Nanobody replacements against an Rrf2 family regulator

The starting design is a nanobody that rests its CDR1 and CDR2 loops, along with part of its framework, against a largely helical face of an Rrf2 family transcriptional regulator from a Spirochaetaceae bacterium. All structures and outcomes here are computed, with each predicted complex judged at its interface, and none is measured.

Target sequence: MFSVSAKGVYGLTAMVELAHRWQQGSTQIKAIAKPHSIPQHYLEQILVTLKKAGLVESFRGAHGGYALAKNPSQISVLEILQNLEGKLEVTPDTACADTLSFFWDDMSAMLHEKLEMSLDHMALEQARHGQQLTYSI

Starting nanobody: QVQLVESGGGLVQAGGSLRLSCAASGSISGIYYEGWYRQAPGKQRELVAAILSSGRIVYADSVKGRFTLSRDNAKNTVYLQMNSLKPEDTAVYYCNVGSRDNYWGQGTQVTVSS

This is the structural model for those sequences.
Amino acid sequence: MFSVSAKGVYGLTAMVELAHRWQQGSTQIKAIAKPHSIPQHYLEQILVTLKKAGLVESFRGAHGGYALAKNPSQISVLEILQNLEGKLEVTPDTACADTLSFFWDDMSAMLHEKLEMSLDHMALEQARHGQQLTYSI
Amino acid sequence: QVQLVESGGGLVQAGGSLRLSCAASGSISGIYYEGWYRQAPGKQRELVAAILSSGRIVYADSVKGRFTLSRDNAKNTVYLQMNSLKPEDTAVYYCNVGSRDNYWGQGTQVTVSS
Repeated sequence: MFSVSAKGVYGLTAMVELAHRWQQGSTQIKAIAKPHSIPQHYLEQILVTLKKAGLVESFRGAHGGYALAKNPSQISVLEILQNLEGKLEVTPDTACADTLSFFWDDMSAMLHEKLEMSLDHMALEQARHGQQLTYSI
Repeated sequence: QVQLVESGGGLVQAGGSLRLSCAASGSISGIYYEGWYRQAPGKQRELVAAILSSGRIVYADSVKGRFTLSRDNAKNTVYLQMNSLKPEDTAVYYCNVGSRDNYWGQGTQVTVSS
């Protein structure tokens, strides 16, 4: 069953933060963790997973931190969640014929279509919703 | 501290063109996105066009093909070229630079007549 854990939520949040800073240098882990109240040790584990997946790079020294490995327009939310959560299925695999597969297939397609959003669009949507919530005229 | 200075608004006849400019009075570090919003009377402020952190430019559906967003890096200035203007484009247009701090211009009126 499709379920997004805290790992998925924190990982996507971190990726959006890095997307905002694309080509603006690397970002230290505490600069990602503190604004979003993400436990730093857990975020370290998440970033290791994302690095192994080729989605982030890490840097050492005075300029140490993390950055996206490629342009955020080329990274999908689906790709991020699949690397953190594994296979994203609406229903488990079964061996039986299911006469309701048309319903489950449609639901799965809708979910995957939503998740195909690019990371740079997700970053813009976060900023737009934040402006609506905090903006007053 | 840093101010966004807008120019280029005004009154224009339908089918006409305007170019809006937005220049920052100083340096803004850590820019996430920059572009233009607009607000018509009685409506919520809506995104018109933005340059995303990826470098990709996005447009509201209502302005695609008519408006062009561009940036002059040397002048630290963002331009909105508005062609084929319609009365429904009438609004106050706001320059916006999103960073850790959210910067807004004071707005410039664009009025498209008949």

Numbering is sequential along each chain, without an antibody scheme. CDR1 meets the target's His20, Gln24, Ala127 and Gln131, and the framework also reaches Gln131. CDR2 lies against the target's Ala19, His20, Asn71 and Pro72 and the stretch from Ser118 to Leu124. Each trial alters the current lead, initially this design, and is compared with it.

Problem 1. What happens with S54G/R56K, both in CDR2?

Solution. Predicted affinity is lower, and the lead stands. The nanobody's Ser54 touches target Pro72 and hydrogen bonds to Asn71 and Asp120, while its Arg56 forms a salt bridge with Asp120 and hydrogen bonds to Ser118 and His121. The variant cannot be placed reliably, so its contacts are unknown. Glycine drops the hydroxyl and lysine offers fewer hydrogen bonding options than arginine, so either could be responsible.

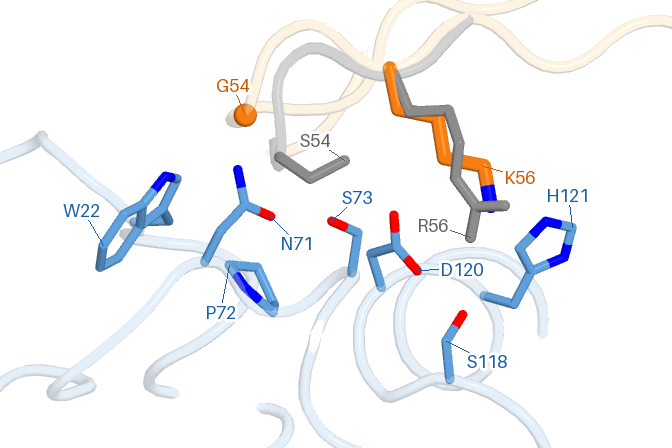
S54G/R56K overlaid on the lead's pose near Asn71, Asp120 and His121, with old side chains gray, new ones orange and target residues blue. In every panel, a dashed line is a polar contact in that particular model; some don't hold up in repeat predictions, and the text doesn't count them.

Problem 2. How does S54G fare alone?

Solution. It is predicted to destabilize the complex and is set aside. The binding arrangement is again uncertain, even with the nanobody's Arg56 intact. In this pose, the serine side chain probably helps seat CDR2 between target Pro72 and Asp120.

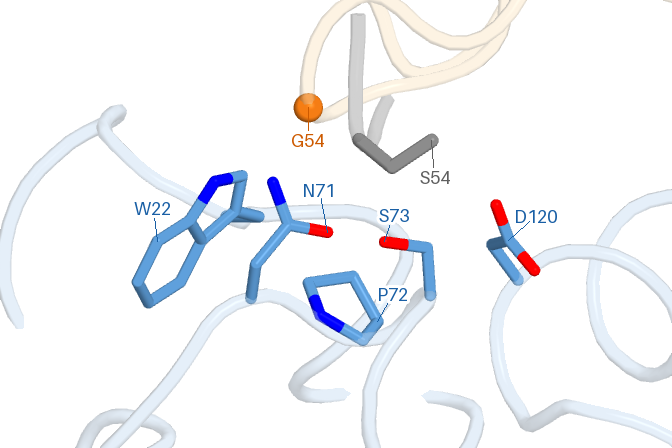
S54G overlaid on the lead's pose beside target Asn71, Pro72 and Asp120.

Problem 3. What does S54H do at the same position?

Solution. Predicted affinity falls, leaving the lead unchanged. No dependable placement emerges. Histidine can hydrogen bond, but its ring may be too bulky to reproduce serine's fit against target Pro72 and Asp120.

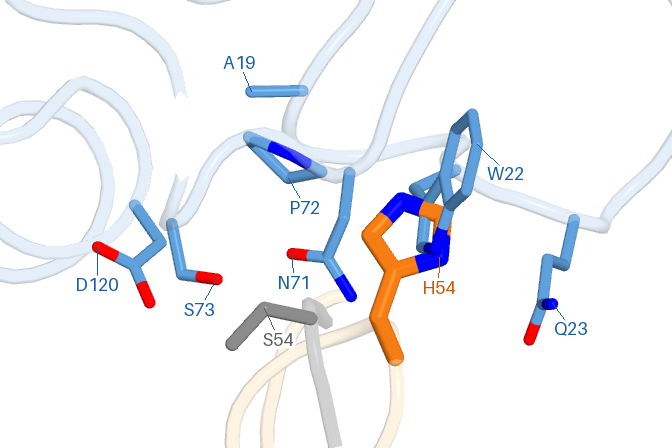
S54H overlaid on the lead's pose near target Asn71, Pro72 and Asp120.

Problem 4. What follows from S53G, one position earlier in CDR2?

Solution. This replacement is predicted to destabilize the complex and is not kept. The nanobody's Ser53 hydrogen bonds to the backbone of target Ala19 and leans on His20. The variant's position is unresolved, but losing the hydroxyl and adding flexibility could both loosen the loop.

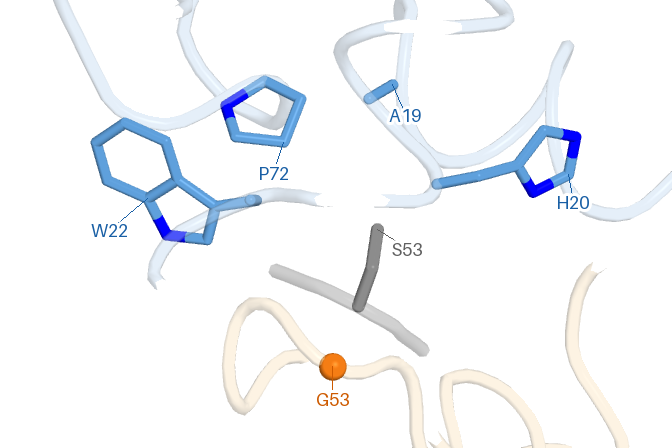
S53G beside target Ala19, His20 and Trp22.

Problem 5. How does Y33N/S54Q, spanning CDR1 and CDR2, compare?

Solution. Its predicted affinity is lower, so the lead stays. The nanobody's Tyr33 covers target Ala127 and hydrogen bonds to Gln131, a reach that asparagine may lack. Glutamine, in turn, is longer than the serine beside target Pro72. With two replacements and no trustworthy pose, the causes cannot be separated.

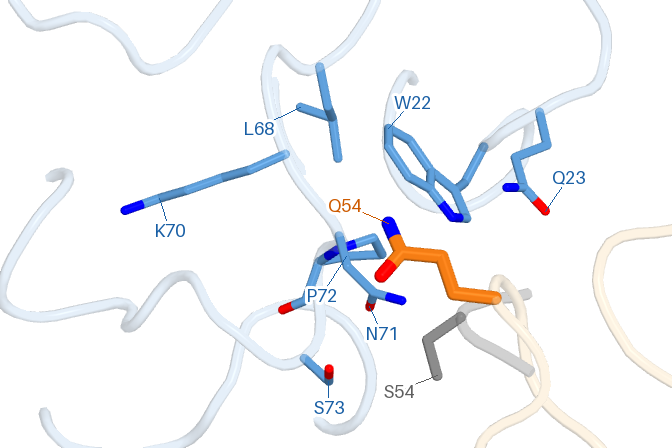
S54Q overlaid on the lead's pose near target Asn71, Pro72 and Ser73.

Problem 6. What is the effect of Y32A/Y33L in CDR1?

Solution. The pair is predicted to destabilize the complex and is dropped. The nanobody's Tyr32 rests on target His20, and alanine offers far less surface. Leucine cannot repeat Tyr33's hydrogen bond to target Gln131. Either loss might matter, though the variant's own contacts remain undetermined.

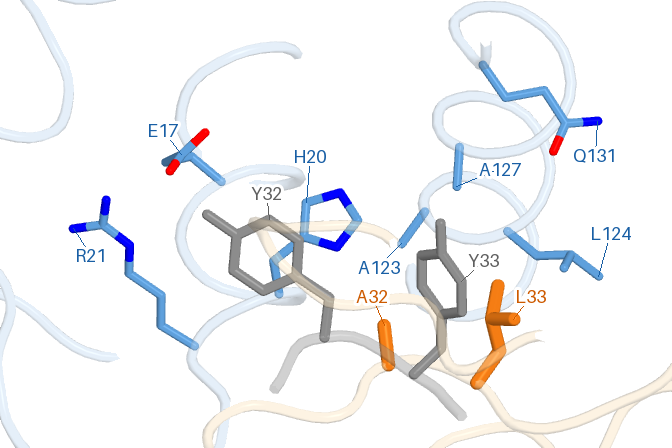
Y32A/Y33L near target His20, Ala127 and Gln131.

Problem 7. What about Y33R by itself?

Solution. Predicted affinity is lower, and tyrosine stays. The model settles on no clear arrangement. A flexible, charged side chain probably suits target Ala127 less well than a ring does, and nearby target Arg128 might repel it.

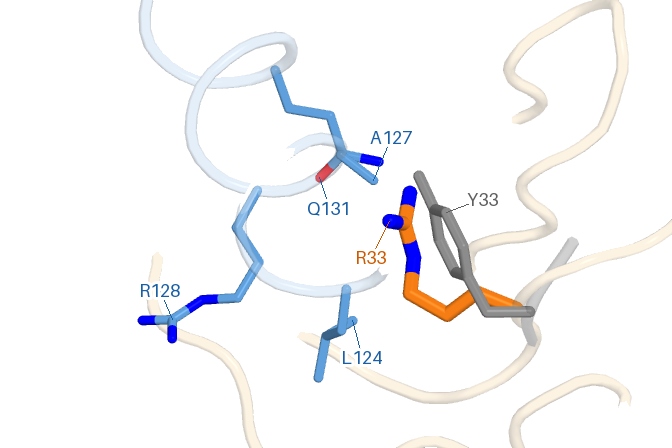
Y33R overlaid on the lead's pose near target Ala127, Arg128 and Gln131.

Problem 8. How does the complex respond to L52R in CDR2?

Solution. The prediction is a less stable complex, so the lead holds. The nanobody's Leu52 nestles against target Asp120 and Leu124. Arginine could in principle pair with the aspartate, but no convincing pose appears, which suggests that nonpolar contact matters more here.

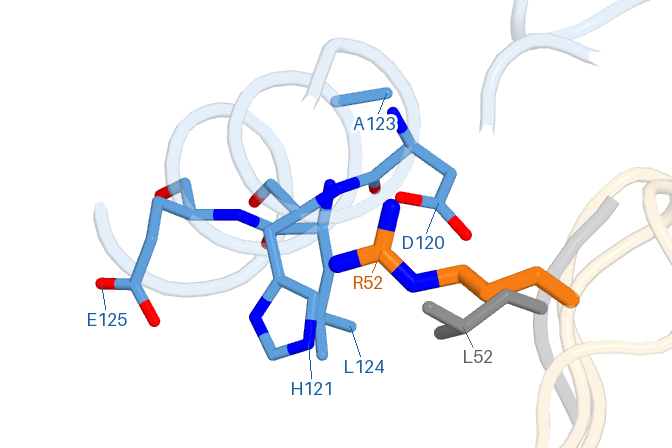
L52R overlaid on the lead's pose near target Asp120, His121 and Leu124.

Problem 9. What does Y32W do in CDR1?

Solution. Predicted affinity is higher, and this variant becomes the current lead. Like tyrosine, tryptophan lies against target His20, but it also reaches Ala127. Elsewhere, framework Leu47 gains contact with target Arg128. The added nonpolar contact plausibly explains the gain.

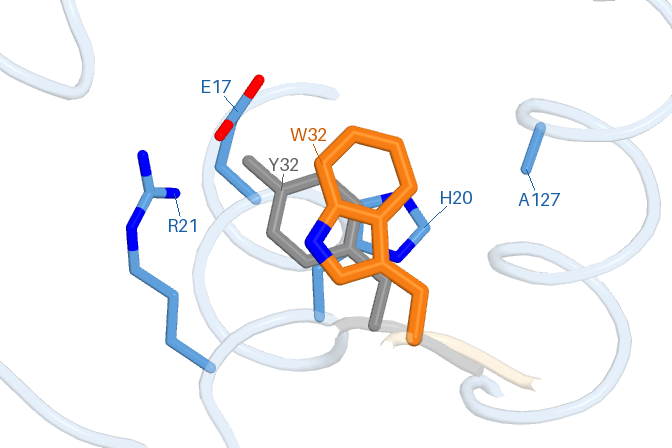
Y32W near target His20, Arg21 and Ala127.

Problem 10. What happens when that position changes again, with W32L?

Solution. Predicted affinity is much higher, and the Leu32 design takes the lead. The nanobody shifts its pose. Leucine keeps the contact with target His20, leaves Ala127 and meets Ala19 and Pro72. The nanobody's Tyr33 moves to target Ala123, giving up Ala127 and its hydrogen bond to Gln131, and its Ile31 loses a backbone hydrogen bond to Gln24. Framework Leu47 and Gln39 gain contacts with target Leu124 and Tyr135, respectively. A compact, branched side chain seems to fit a recess that the rings did not, letting the whole interface resettle.

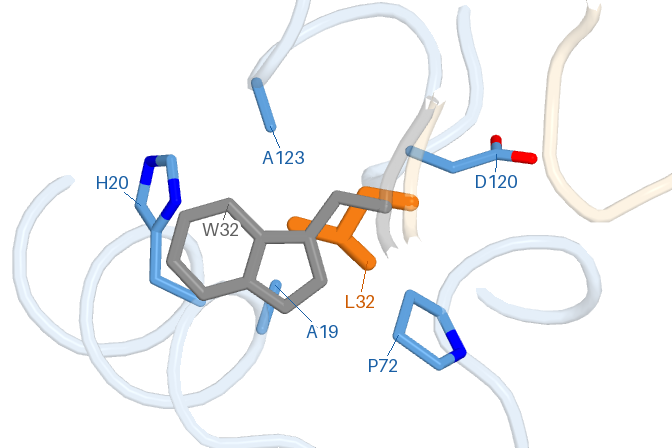
W32L near target Ala19, His20 and Pro72, with the previous nanobody overlaid on the new pose.

Problem 11. How does G30D/R100P, in CDR1 and CDR3, perform?

Solution. It is predicted to destabilize the complex greatly and is discarded. The nanobody's Gly30 only grazes target Trp22, Gln23 and Gln24, whereas aspartate presses on the first two and hydrogen bonds to the third. Its Arg100 touches target Arg21 and shares a backbone hydrogen bond with His20. Proline touches Arg21 and Gln24 but lacks that bond, and the nanobody's Ser99 also loses its backbone bond to His20. Leu32 gains target Ala123, while Gln39 leaves target Tyr135. Proline's rigid backbone, with no amide hydrogen, may disrupt CDR3, but the aspartate could also contribute.

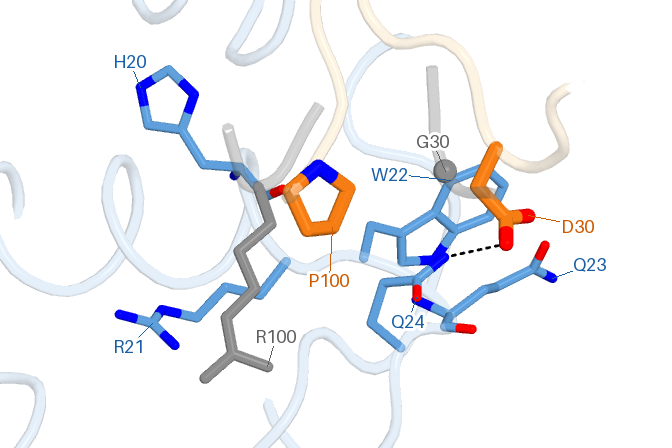
G30D/R100P near target His20, Arg21, Trp22, Gln23 and Gln24.

Problem 12. What comes of Y33R/R100K, also in CDR1 and CDR3?

Solution. Predicted affinity drops sharply, and the lead is retained. The variant has no reliable placement. The nanobody's Tyr33 now covers target Ala123 and Leu124, an unpromising surface for a charge. Since lysine preserves position 100's charge and Y33R was unfavorable in the earlier pose, Y33R is the likelier cause, though it is not isolated here.

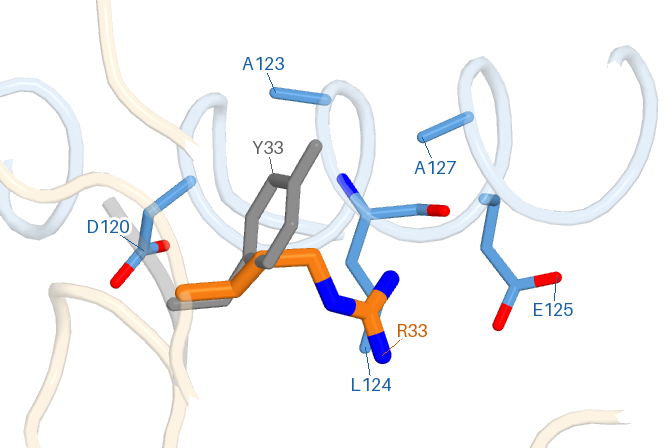
Y33R overlaid on the lead's pose near target Ala123, Leu124 and Ala127.

Problem 13. What does R100G do alone in CDR3?

Solution. Predicted affinity is essentially unchanged, so the lead keeps Arg100. Glycine preserves the backbone hydrogen bond with target His20 while removing both the contact with Arg21 and the like charge beside it. The nanobody's Gly30 and Ser99 gain hydrogen bonds to target Gln23 and Gln24, respectively, but Ser99 loses its bond to His20 and Gln39 leaves Tyr135. The arginine side chain appears dispensable, perhaps because gains and losses cancel.

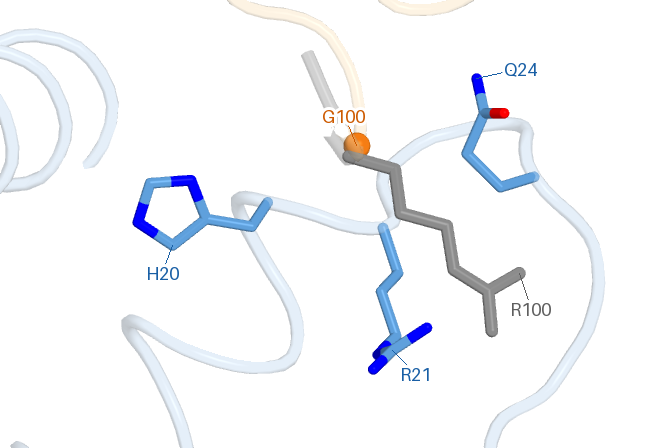
R100G beside target His20, Arg21 and Gln24.

Problem 14. Where does L52R/R56S in CDR2 leave the design?

Solution. A large destabilization is predicted, and neither replacement is kept. The nanobody's Leu52 now contacts target Asp120, His121 and Leu124, while its Arg56 merely brushes Ser118 and His121. The variant's pose is uncertain. Losing the well-packed leucine probably costs more, consistent with trial 8, but R56S is never tested alone.

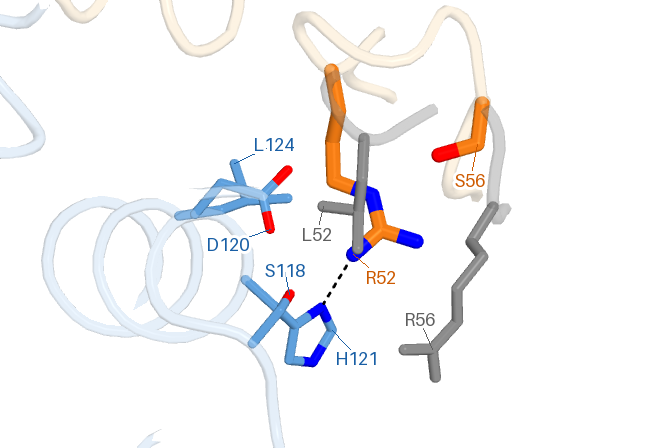
L52R/R56S near target Ser118, Asp120, His121 and Leu124.

Problem 15. What is the result of L32K/R100L, in CDR1 and CDR3?

Solution. Predicted affinity is far lower, so the lead remains. No credible arrangement is found. Lysine would bring a charge to the largely nonpolar spot formed by target Ala19, His20 and Pro72. That seems the likelier problem, since position 100 tolerates losing its side chain, although leucine there may add its own penalty.

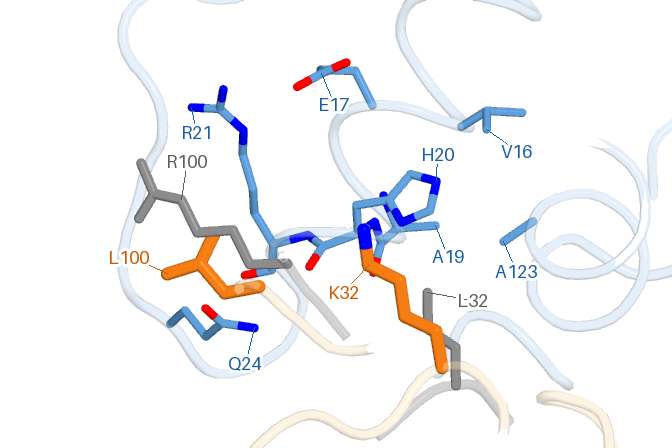
L32K/R100L overlaid on the lead's pose near target Ala19, His20 and Arg21.

Problem 16. How does S53V in CDR2 affect the complex?

Solution. It is predicted to destabilize it, and serine stays. In the shifted pose, the nanobody's Ser53 hydrogen bonds to target Asp120 through both backbone and side chain. Valine keeps the backbone bond but can only rest its methyl groups against the aspartate. Although the nanobody's Arg56 gains a hydrogen bond to target His121, this apparently does not make up for the lost hydroxyl.

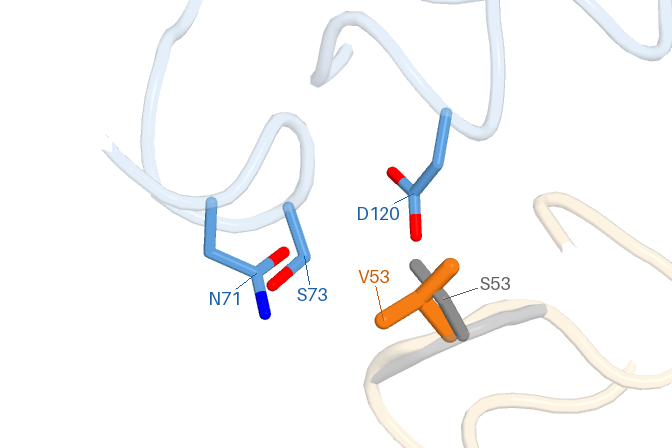
S53V near target Asn71, Ser73 and Asp120.

Problem 17. What happens with S29T/S54G, in CDR1 and CDR2?

Solution. The pair is predicted to stabilize the complex and becomes the current lead. Threonine keeps Ser29's backbone hydrogen bond to target Gln24 and adds contact with Gln23. Glycine keeps Ser54's backbone bond to target Asp120. The nanobody's Arg56 gains a hydrogen bond to target His121, while its Gln39 and Arg100 lose contact with Tyr135 and Arg21, respectively. Neither replacement can be credited alone. S54G was unfavorable in trial 2, but after the shift Ser54 bonds only through its backbone, which probably explains why glycine is now acceptable.

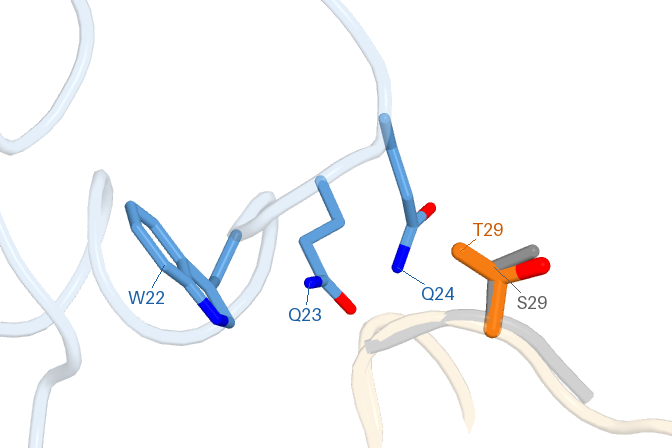
S29T beside target Trp22, Gln23 and Gln24.

The best design overall carries S29T/Y32L/S54G relative to the start. Its interface is confidently modelled, and its predicted affinity is much higher than the starting nanobody's.

Final nanobody: QVQLVESGGGLVQAGGSLRLSCAASGSITGILYEGWYRQAPGKQRELVAAILSGGRIVYADSVKGRFTLSRDNAKNTVYLQMNSLKPEDTAVYYCNVGSRDNYWGQGTQVTVSS

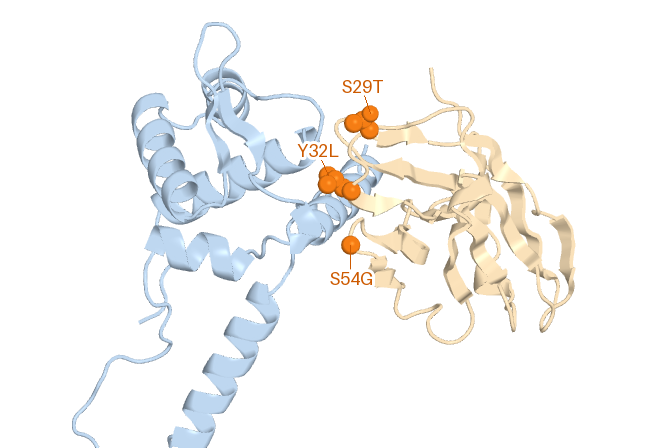
The whole final complex, with the target pale blue, the nanobody pale orange and side chains that differ from the start as orange spheres.

The predictions favor a nonpolar core with hydrogen bonds around it. Nanobody position 32 does best with a compact hydrophobic leucine against target Ala19, His20, Pro72 and Asp120. Tyr33, Leu47, Ala50, Leu52 and Val58 gather around target Leu124, with an aromatic ring favored at 33 and leucine at 52. The framework extends the interface, with Tyr37 and Trp104 against target Gln131, and Gln44 against Gln132 and Tyr135.

Target Asp120 is best served by a small hydroxyl side chain at nanobody position 53 and backbone hydrogen bonds from 53 and 54, with Arg56 bonding to target His121 alongside. Glycine suits position 54 in the final pose, though not in the starting one. The backbone of Thr29 holds target Gln24, and those of Ser99 and Arg100 hold target His20, with little apparent need for the arginine side chain.

The predictions argue against positive charges at nanobody positions 33 and 52 and against removing the hydroxyl at 53. Less certainly, since these come only in pairs, they also disfavor lysine at 32, aspartate at 30 and proline at 100.